Designing an antibody Fv against ribosomal protein eL18

The target is large ribosomal subunit protein eL18 from Methanocaldococcus jannaschii: MAKKITATNPRLVKLIEILKQESYKNQAKIWKDIARRLAKPRRRRAEVNLSKINRYTKEGDVVLVPGKVLGAGKLEHKVVVAAFAFSETAKKLIKEAGGEAITIEELIKRNPKGSNVKIMA

The starting Fv, numbered sequentially along each chain, is: VH: EVQLVQSGAEVKKPGASVKVSCKASGYEFEYYEIHWVRQAPGQGLEWIGGIMPISGNTKYRQKFQGRVTMTADTSTSTVYMELSSLRSEDTAVYYCARETLVFIDRGVTAVLDVWGQGTLVTVSS VL: DVQVTQSPSSLSASVGDRVTITCRSSQSLLNDNGNNKLSWYLHKPGKAPQLLIYEASNRFSGVPDRFSGSGSGTDFTLTISSLQPEDFATYYCMQNRYYPITFGQGTKVEIK

Backbone model:
Amino acid sequence: MAKKITATNPRLVKLIEILKQESYKNQAKIWKDIARRLAKPRRRRAEVNLSKINRYTKEGDVVLVPGKVLGAGKLEHKVVVAAFAFSETAKKLIKEAGGEAITIEELIKRNPKGSNVKIMA
Amino acid sequence: EVQLVQSGAEVKKPGASVKVSCKASGYEFEYYEIHWVRQAPGQGLEWIGGIMPISGNTKYRQKFQGRVTMTADTSTSTVYMELSSLRSEDTAVYYCARETLVFIDRGVTAVLDVWGQGTLVTVSS
Amino acid sequence: DVQVTQSPSSLSASVGDRVTITCRSSQSLLNDNGNNKLSWYLHKPGKAPQLLIYEASNRFSGVPDRFSGSGSGTDFTLTISSLQPEDFATYYCMQNRYYPITFGQGTKVEIK
């Protein structure tokens, strides 16, 4: 990532560095792309509601949101959602549908190459 | 350590009901489906149904619809399966099992990774 | 309901033998994501069932390398490459693509 990080959130800064390192280590361009998207100013980072996730996913999908997942709408099937942040409502509804709400760091551990991950922004 | 511990053996007469408990520990109980599977003597495994504890949503095999009720008590991390109008063919060992999601190449899939020890229910005159 | 049928119903084998169990489904278990919703369980007398293989070919954590699964769609195979004394059990395939979830009738493996 050539662009300077403008965010002041220490966790976000650390995550962006982890993504750059993991992209190189695993030869997985997805992590570099996510790092670039997260380096944007807060108002330009993704904010994705559950209704959009519900519409564009199937049971068993893994979704990566490079930003925040919001709890508007409903989720009707089992998906794993990784994001930088979740509203409390979003976490609850994902789990109630039988899915998981996980960190991007955790997704990298479980799927280092990022294969078959749906990016949603 | 993830565990499912079931209630003890029961002896019932035809027409009665039985309520088997399955107490979970070692994980966030409310967010993982619990399924019930039985094995009658000399027979294979038969799925009965399942419950999502946080919502109370259930799904039952049609042959048990109307006779089975599954409930969850999140305060005690316990699911219950009640089977009514018992018949001799309901004699079986009843198992509870936890469903979890595991990563695979093309996403995730559901597995039954942890099982209770089983509860023998005997229905006899 | 989706029927899953195992073959054979029972078998006897010696320690060290290669054992093959088949499972055939009345409908394809390959879902929209290209995943086979078929798993294999081991069940010993007096004990709870144990997961061996998920998604047709993935070995569950802690399962010895001698267990392997293969197949896709409607035809699946569990192989034990070198049978051990502790492998005496009944083996079940299970499909969870469609409700109700269904199991094969079981294959009893006896060691001699």

All structures and binding outcomes here are computational estimates, and none has been measured.

Does the VH N57K variant, changed in CDR-H2, lose affinity for the target?

Result: No, predicted affinity is about the same. Neither residue holds a steady target contact here. Elsewhere, VH S55 meets target E96 and VL K37 pairs with target E59, without evident benefit. The starting design remains the current lead.

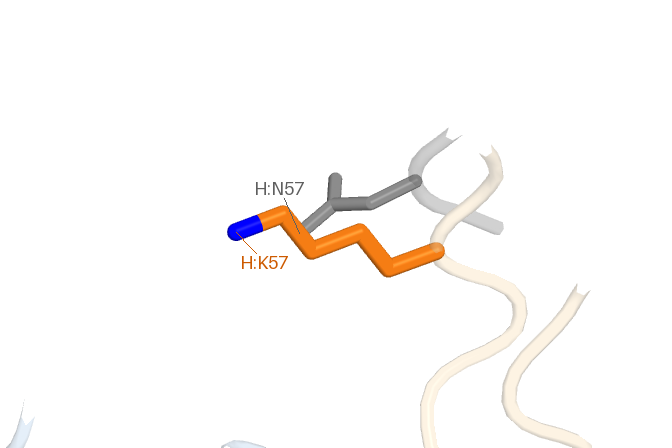
VH N57K is shown with no target residue nearby; close-ups show old side chains in gray, new ones in orange and target residues in blue. Throughout, dashed lines are the polar contacts of just the one model drawn; the text counts only contacts that most of the models share.

Is binding lost with VH I54K, in CDR-H2?

Result: Yes, predicted binding declines. Lysine rests against target E96 as isoleucine does, but forms no salt bridge, and VL N33 loses its hydrogen bond to the backbone of target E59. A compact hydrophobic side chain probably suits this helix surface better.

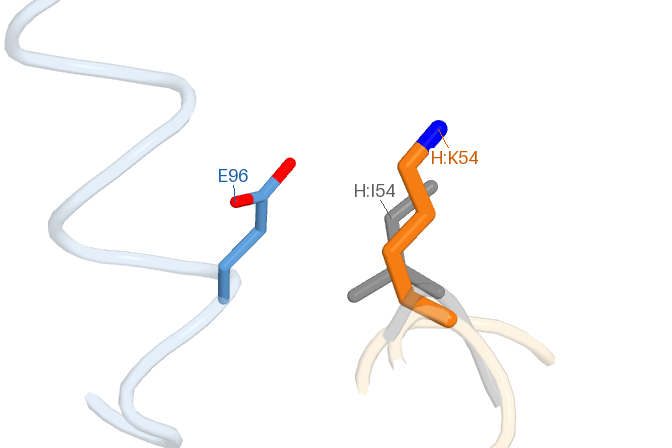
VH I54K is shown with target E96.

True or false: VL N33Y, in CDR-L1, would cost the binder some of its binding.

Result: True, and the predicted loss is large. Tyrosine keeps a hydrogen bond to target D61 and lies against target K58 and D61, but gives up asparagine's bond to the target E59 backbone. This target loop may favor a small polar partner.

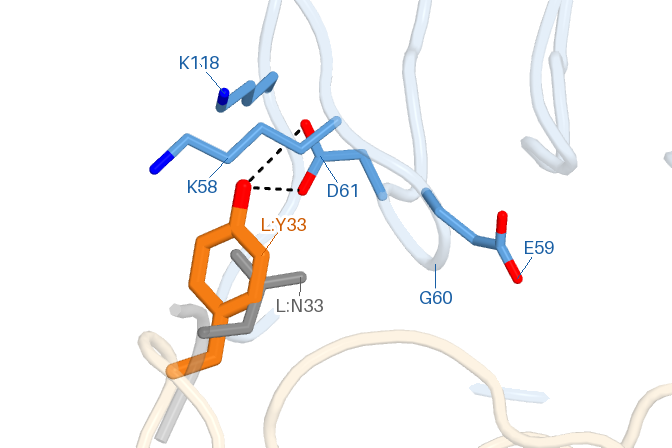
VL N33Y is shown with target K58, E59, G60, D61 and K118.

Can you tell whether VH E33I, M52A, N57K and D105G, spanning all three VH CDRs, damage the interface?

Result: No, they likely benefit binding, and this design becomes the current lead. VH I33 trades a salt bridge with target K78 for packing against target G98. VH A52 and K57 settle against target E96, which methionine only grazes, while VH G105 keeps the backbone hydrogen bond to target N116. VH I54 now also reaches target K92 and K95, suggesting a closer fit to the helix, though no single change can take the credit.

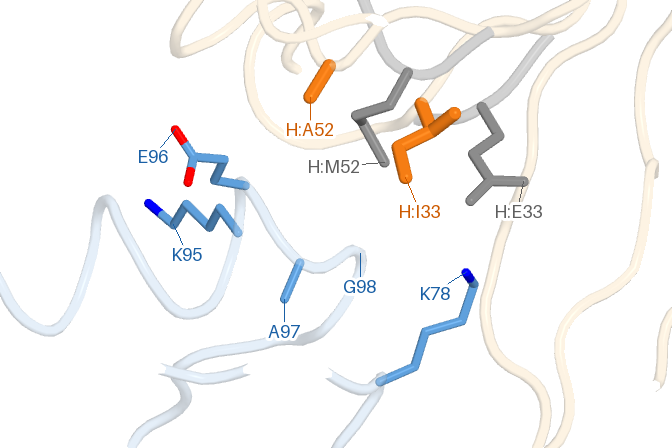
VH E33I and M52A are shown with target K78 and K95 through G98.

Would you keep or drop a design with VH Y31D in CDR-H1, VH I104V in CDR-H3 and VL Y99S in CDR-L3?

Result: Keep it as the current lead; predicted binding improves. VH D31 replaces tyrosine's hydrogen bond to target K95 with a salt bridge. Neither VH V104 nor VL S99 makes steady contact, so the charge pair is the likeliest explanation, although it is not tested alone.

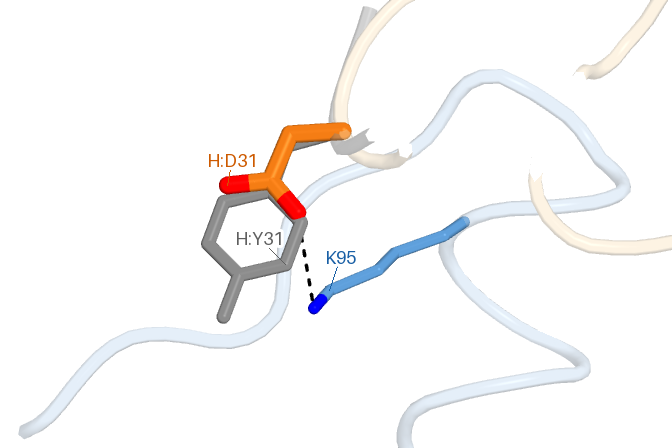
VH Y31D is shown with target K95.

Does a design with VH E30L in CDR-H1, plus VL D32S and K37A in CDR-L1, lose affinity?

Result: No, it gains slightly in predicted affinity and becomes the current lead. VH L30 still only brushes target K95, and VL A37 makes no steady contact. VL S32 stays against target K58 without aspartate's salt bridge, and VL N33 loses its bond to target D61. The contacts don't explain the gain.

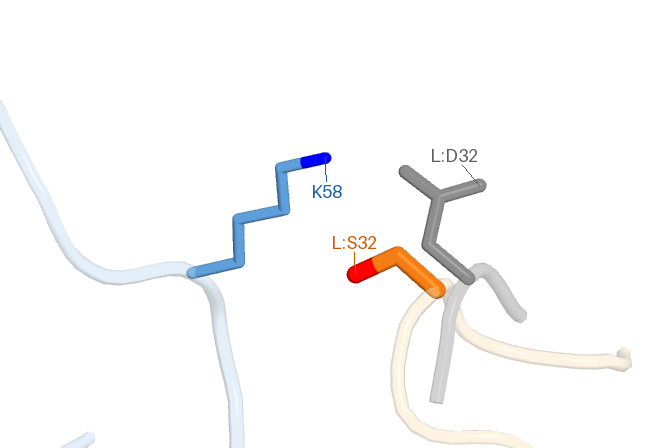
VL D32S is shown with target K58.

Is binding lost with VH L30I, in CDR-H1?

Result: No, predicted binding is roughly preserved, and the current lead stays. Both isomers merely graze target K95, so their branching probably matters little.

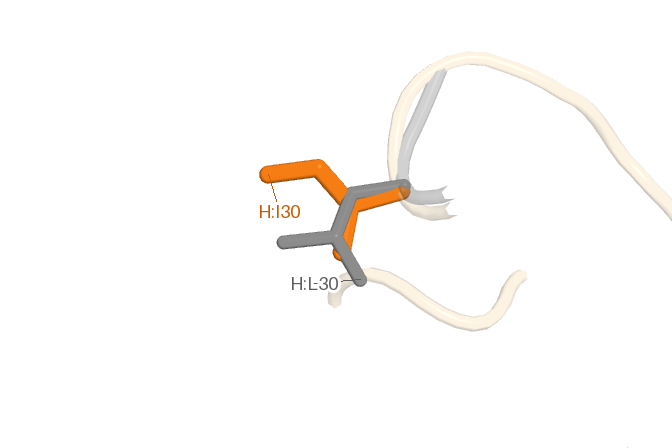
VH L30I is shown with no target residue nearby.

True or false: VH D31Y, K57N, G105P and R106K, across the VH CDRs, would weaken binding.

Result: True, predicted binding falls sharply. VH Y31 touches target K95 but cannot make the salt bridge. VH N57 hydrogen-bonds to target E96, while VH A52 loses contact with it. VH P105 and K106 keep their predecessors' contacts, so suspicion falls on the changes facing the helix.

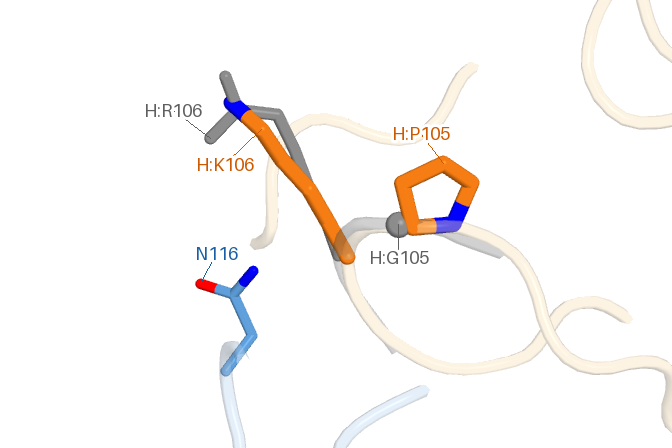
VH G105P and R106K are shown with target N116.

Can you tell whether VH T109V, in CDR-H3, damages the interface?

Result: No, it is predicted to help binding slightly, and it joins the current lead. A methyl replaces a hydroxyl, but neither residue steadily touches the target, so the contacts leave the gain unexplained.

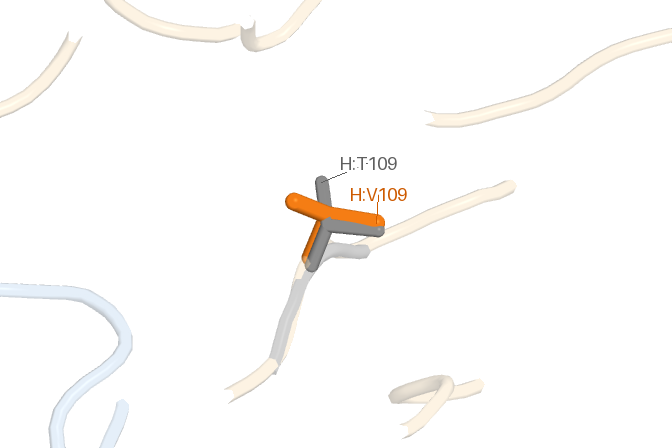
VH T109V is shown with no target residue nearby.

Would you keep or drop VH S55W in CDR-H2 combined with VH V108T and A110W in CDR-H3?

Result: Drop it; predicted binding suffers. VH W55 spreads over target K92, L93 and E96 but forfeits serine's hydrogen bond to the glutamate. VH T108 keeps its backbone bond to target G60 yet loses valine's packing against target G60 and V80. VH W110, like alanine, touches target K78. Added bulk apparently cannot replace those lost interactions.

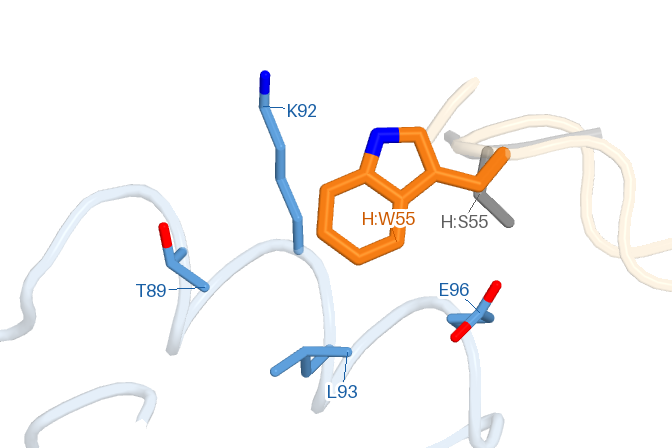
VH S55W is shown with target T89, K92, L93 and E96.

Does a design with VH I33G, A52N and G105P, one in each VH CDR, lose affinity?

Result: Yes, predicted affinity drops. VH G33 has no side chain to lay against target G98. VH N52 bonds to the backbone of target K95 and E96, but VH S55 loses its bond to that glutamate and VH K57 its packing there. VH P105 retains the bond to target N116, so the trouble probably lies around the helix.

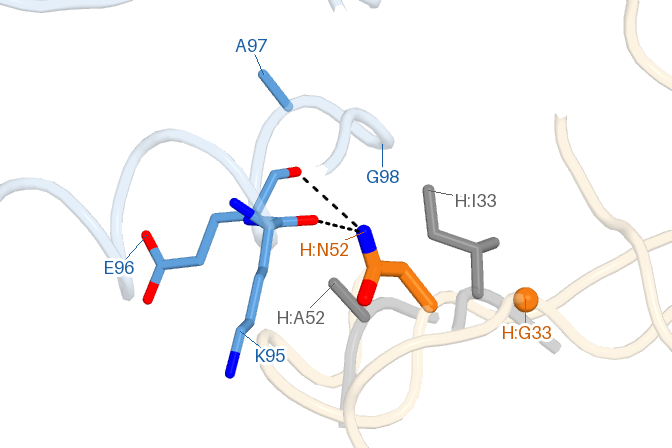
VH A52N and I33G are shown with target K95 through G98.

Is binding lost with VH L30Y, in CDR-H1?

Result: No, it is predicted to hold about level, and the current lead keeps leucine. Even an aromatic ring only skims target K95, consistent with a tolerant position at the rim.

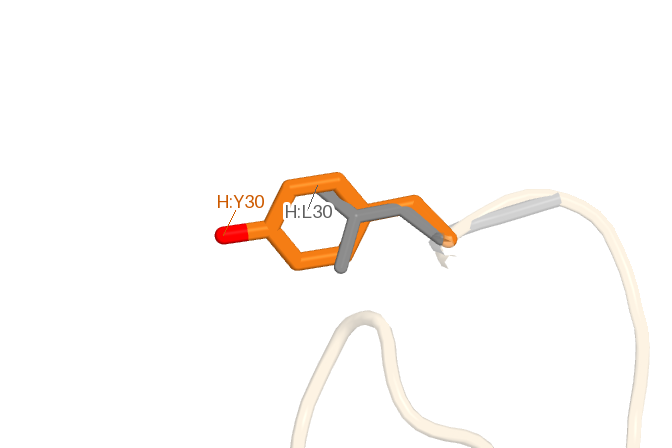
VH L30Y is shown with no target residue nearby.

True or false: VH A52M and K57N in CDR-H2, with VH G105D in CDR-H3, would cost some binding.

Result: True, these reversions lower predicted binding. VH M52 still touches target E96 and VH D105 keeps its backbone bond, but VH N57 loses contact, VH S55 loses its hydrogen bond and VH I33 leaves target G98. Methionine's bulk may hold its neighbors off the target.

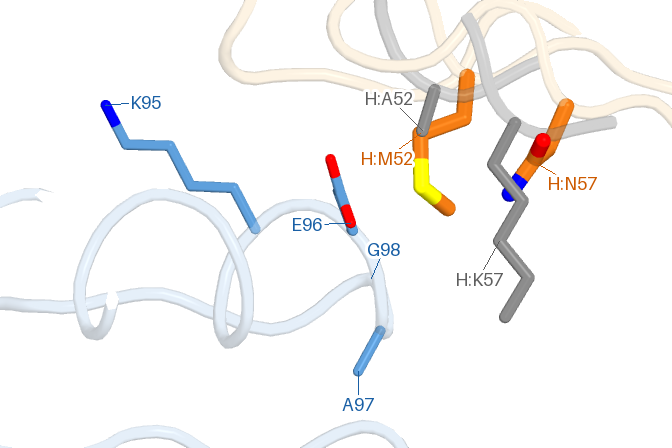
VH A52M and K57N are shown with target K95 through G98.

Can you tell whether VH G105P alone, in CDR-H3, damages the interface?

Result: No, modelled binding improves slightly, and proline enters the current lead. The backbone bond to target N116 survives, though VH F103 loses contact with target N111. Proline may steady the loop. The earlier losses in designs containing it therefore probably come from the accompanying changes.

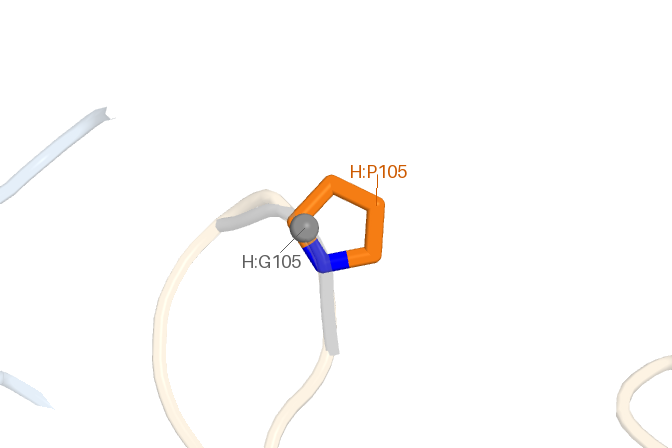
VH G105P is shown with no target residue nearby.

Would you keep or drop VH E99W and L101Q in CDR-H3 combined with VL N33D in CDR-L1?

Result: Drop it; predicted binding suffers badly. In the current lead, VH E99 forms a salt bridge with target K78, VH L101 lies against target G99 and E100, and VL N33 bonds to the target G60 backbone. The variant cannot be placed reliably on the target, so its contacts are unknown. Removing a charge pair and a hydrophobic contact together may be too much.

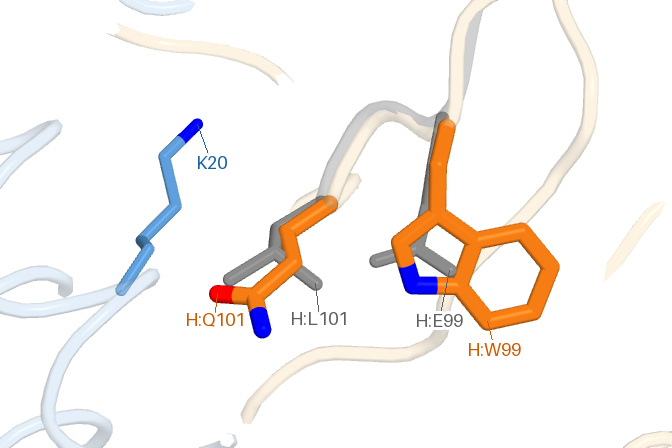
VH L101Q and E99W are shown with target K20, with the old binder laid onto the new pose.

Does a design with VH L30E, D31Y and I33A, all in CDR-H1, lose affinity?

Result: Yes, predicted affinity falls steeply. VH E30 makes no steady contact, VH Y31 gives up the salt bridge to target K95, and VH A33 no longer reaches target G98. CDR-H2 contacts with the helix also slip. This echoes the earlier losses with tyrosine at VH 31 or a smaller residue at VH 33.

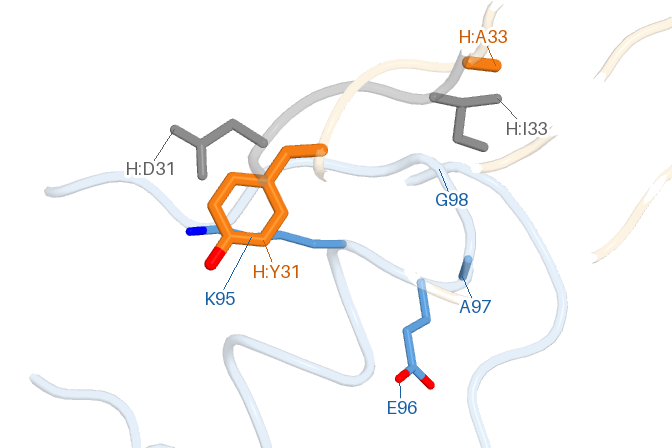
VH D31Y and I33A are shown with target K95 through G98.

Is binding lost with VH I54F in CDR-H2, VL S32D in CDR-L1 and VL S99Y in CDR-L3?

Result: Yes, computed binding declines greatly. VH F54 touches target K92 and K95 but not E96, which also loses its bond to VH S55 while gaining a salt bridge to VH K57. The VL reversions alter contacts little. A poorly fitting ring is a plausible cause, but it is not isolated.

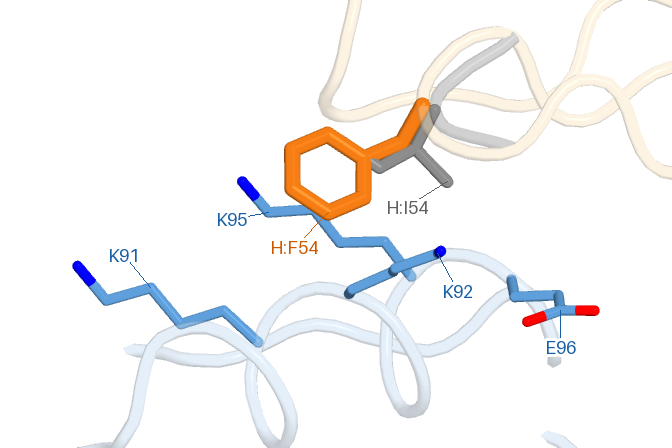
VH I54F is shown with target K91, K92, K95 and E96.

True or false: VH D31E in CDR-H1, with VH R106T and A110D in CDR-H3, would weaken binding.

Result: True, the predicted loss is large. The longer VH E31 loses the salt bridge to target K95 and approaches target E100. VH D110 pairs with target K78 but sits near target E59, while VH T106 remains marginal. Repulsion between acids plausibly outweighs the new pair.

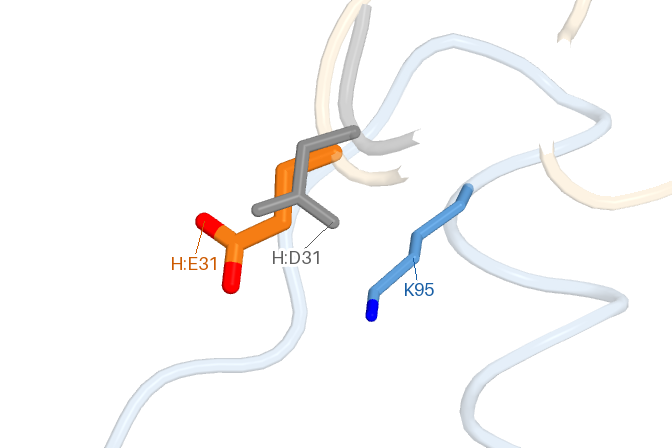
VH D31E is shown with target K95.

Can you tell whether VH L30Q, K57R and P105T, across the VH CDRs, with VL N33H in CDR-L1, damage the interface?

Result: Yes, binding is expected to suffer. VH Q30 and T105 keep the old contacts, and VH R57 adds a salt bridge to target E96. VL H33 exchanges a bond to the target G60 backbone for bonds to target E59 and D61, plus packing. These richer contacts don't explain the decline.

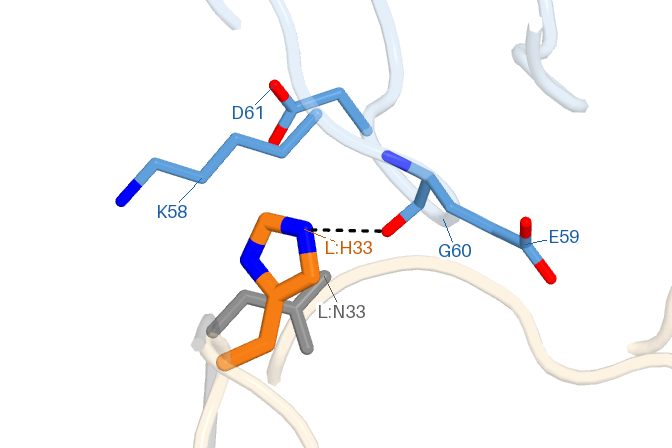
VL N33H is shown with target K58 through D61.

The best design overall carries VH E30L, Y31D, E33I, M52A, N57K, I104V, D105P and T109V, with VL D32S, K37A and Y99S. Its interface is confidently modelled, and it is predicted to bind far better than the start.

Its sequence is: VH: EVQLVQSGAEVKKPGASVKVSCKASGYEFLDYIIHWVRQAPGQGLEWIGGIAPISGKTKYRQKFQGRVTMTADTSTSTVYMELSSLRSEDTAVYYCARETLVFVPRGVVAVLDVWGQGTLVTVSS VL: DVQVTQSPSSLSASVGDRVTITCRSSQSLLNSNGNNALSWYLHKPGKAPQLLIYEASNRFSGVPDRFSGSGSGTDFTLTISSLQPEDFATYYCMQNRYSPITFGQGTKVEIK

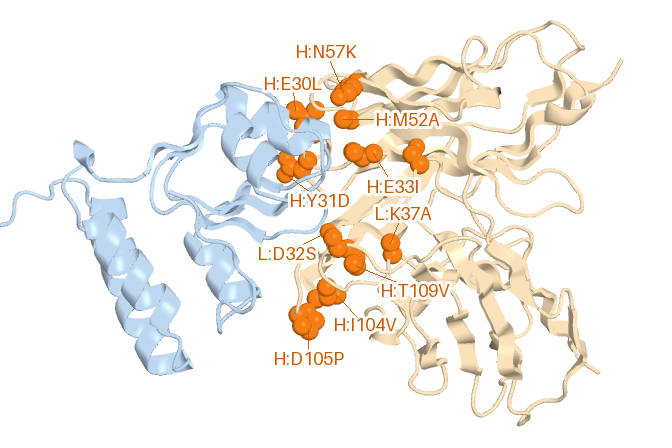
The final complex is shown with the target pale blue, the binder pale orange and side chains that differ from the start as orange spheres.

What, then, does this target want? Around its helix, the predictions favor aspartate at VH 31 to pair with target K95, isoleucine at VH 33 against target G98, and isoleucine at VH 54 across target K92, K95 and E96. Small residues at VH 52 and 55, alanine and serine, join VH K57 around target E96.

In CDR-H3, they favor keeping VH E99 paired with target K78, and hydrophobic residues at VH 101 and 108. VH F103, never varied, covers target V62, L107 and R110. VH 105 bonds to target N116 through its backbone, with proline slightly preferred, and VL 33 does best as asparagine, bonded to the target's loop backbone.

The predictions argue against bulk at VH 52 and 55, lysine or a ring at VH 54, rings at VL 33, shrinking VH 33, and bringing acids close to target E59 or E100. Many of these preferences are inferred from grouped changes, and extra contacts alone do not ensure better predicted binding.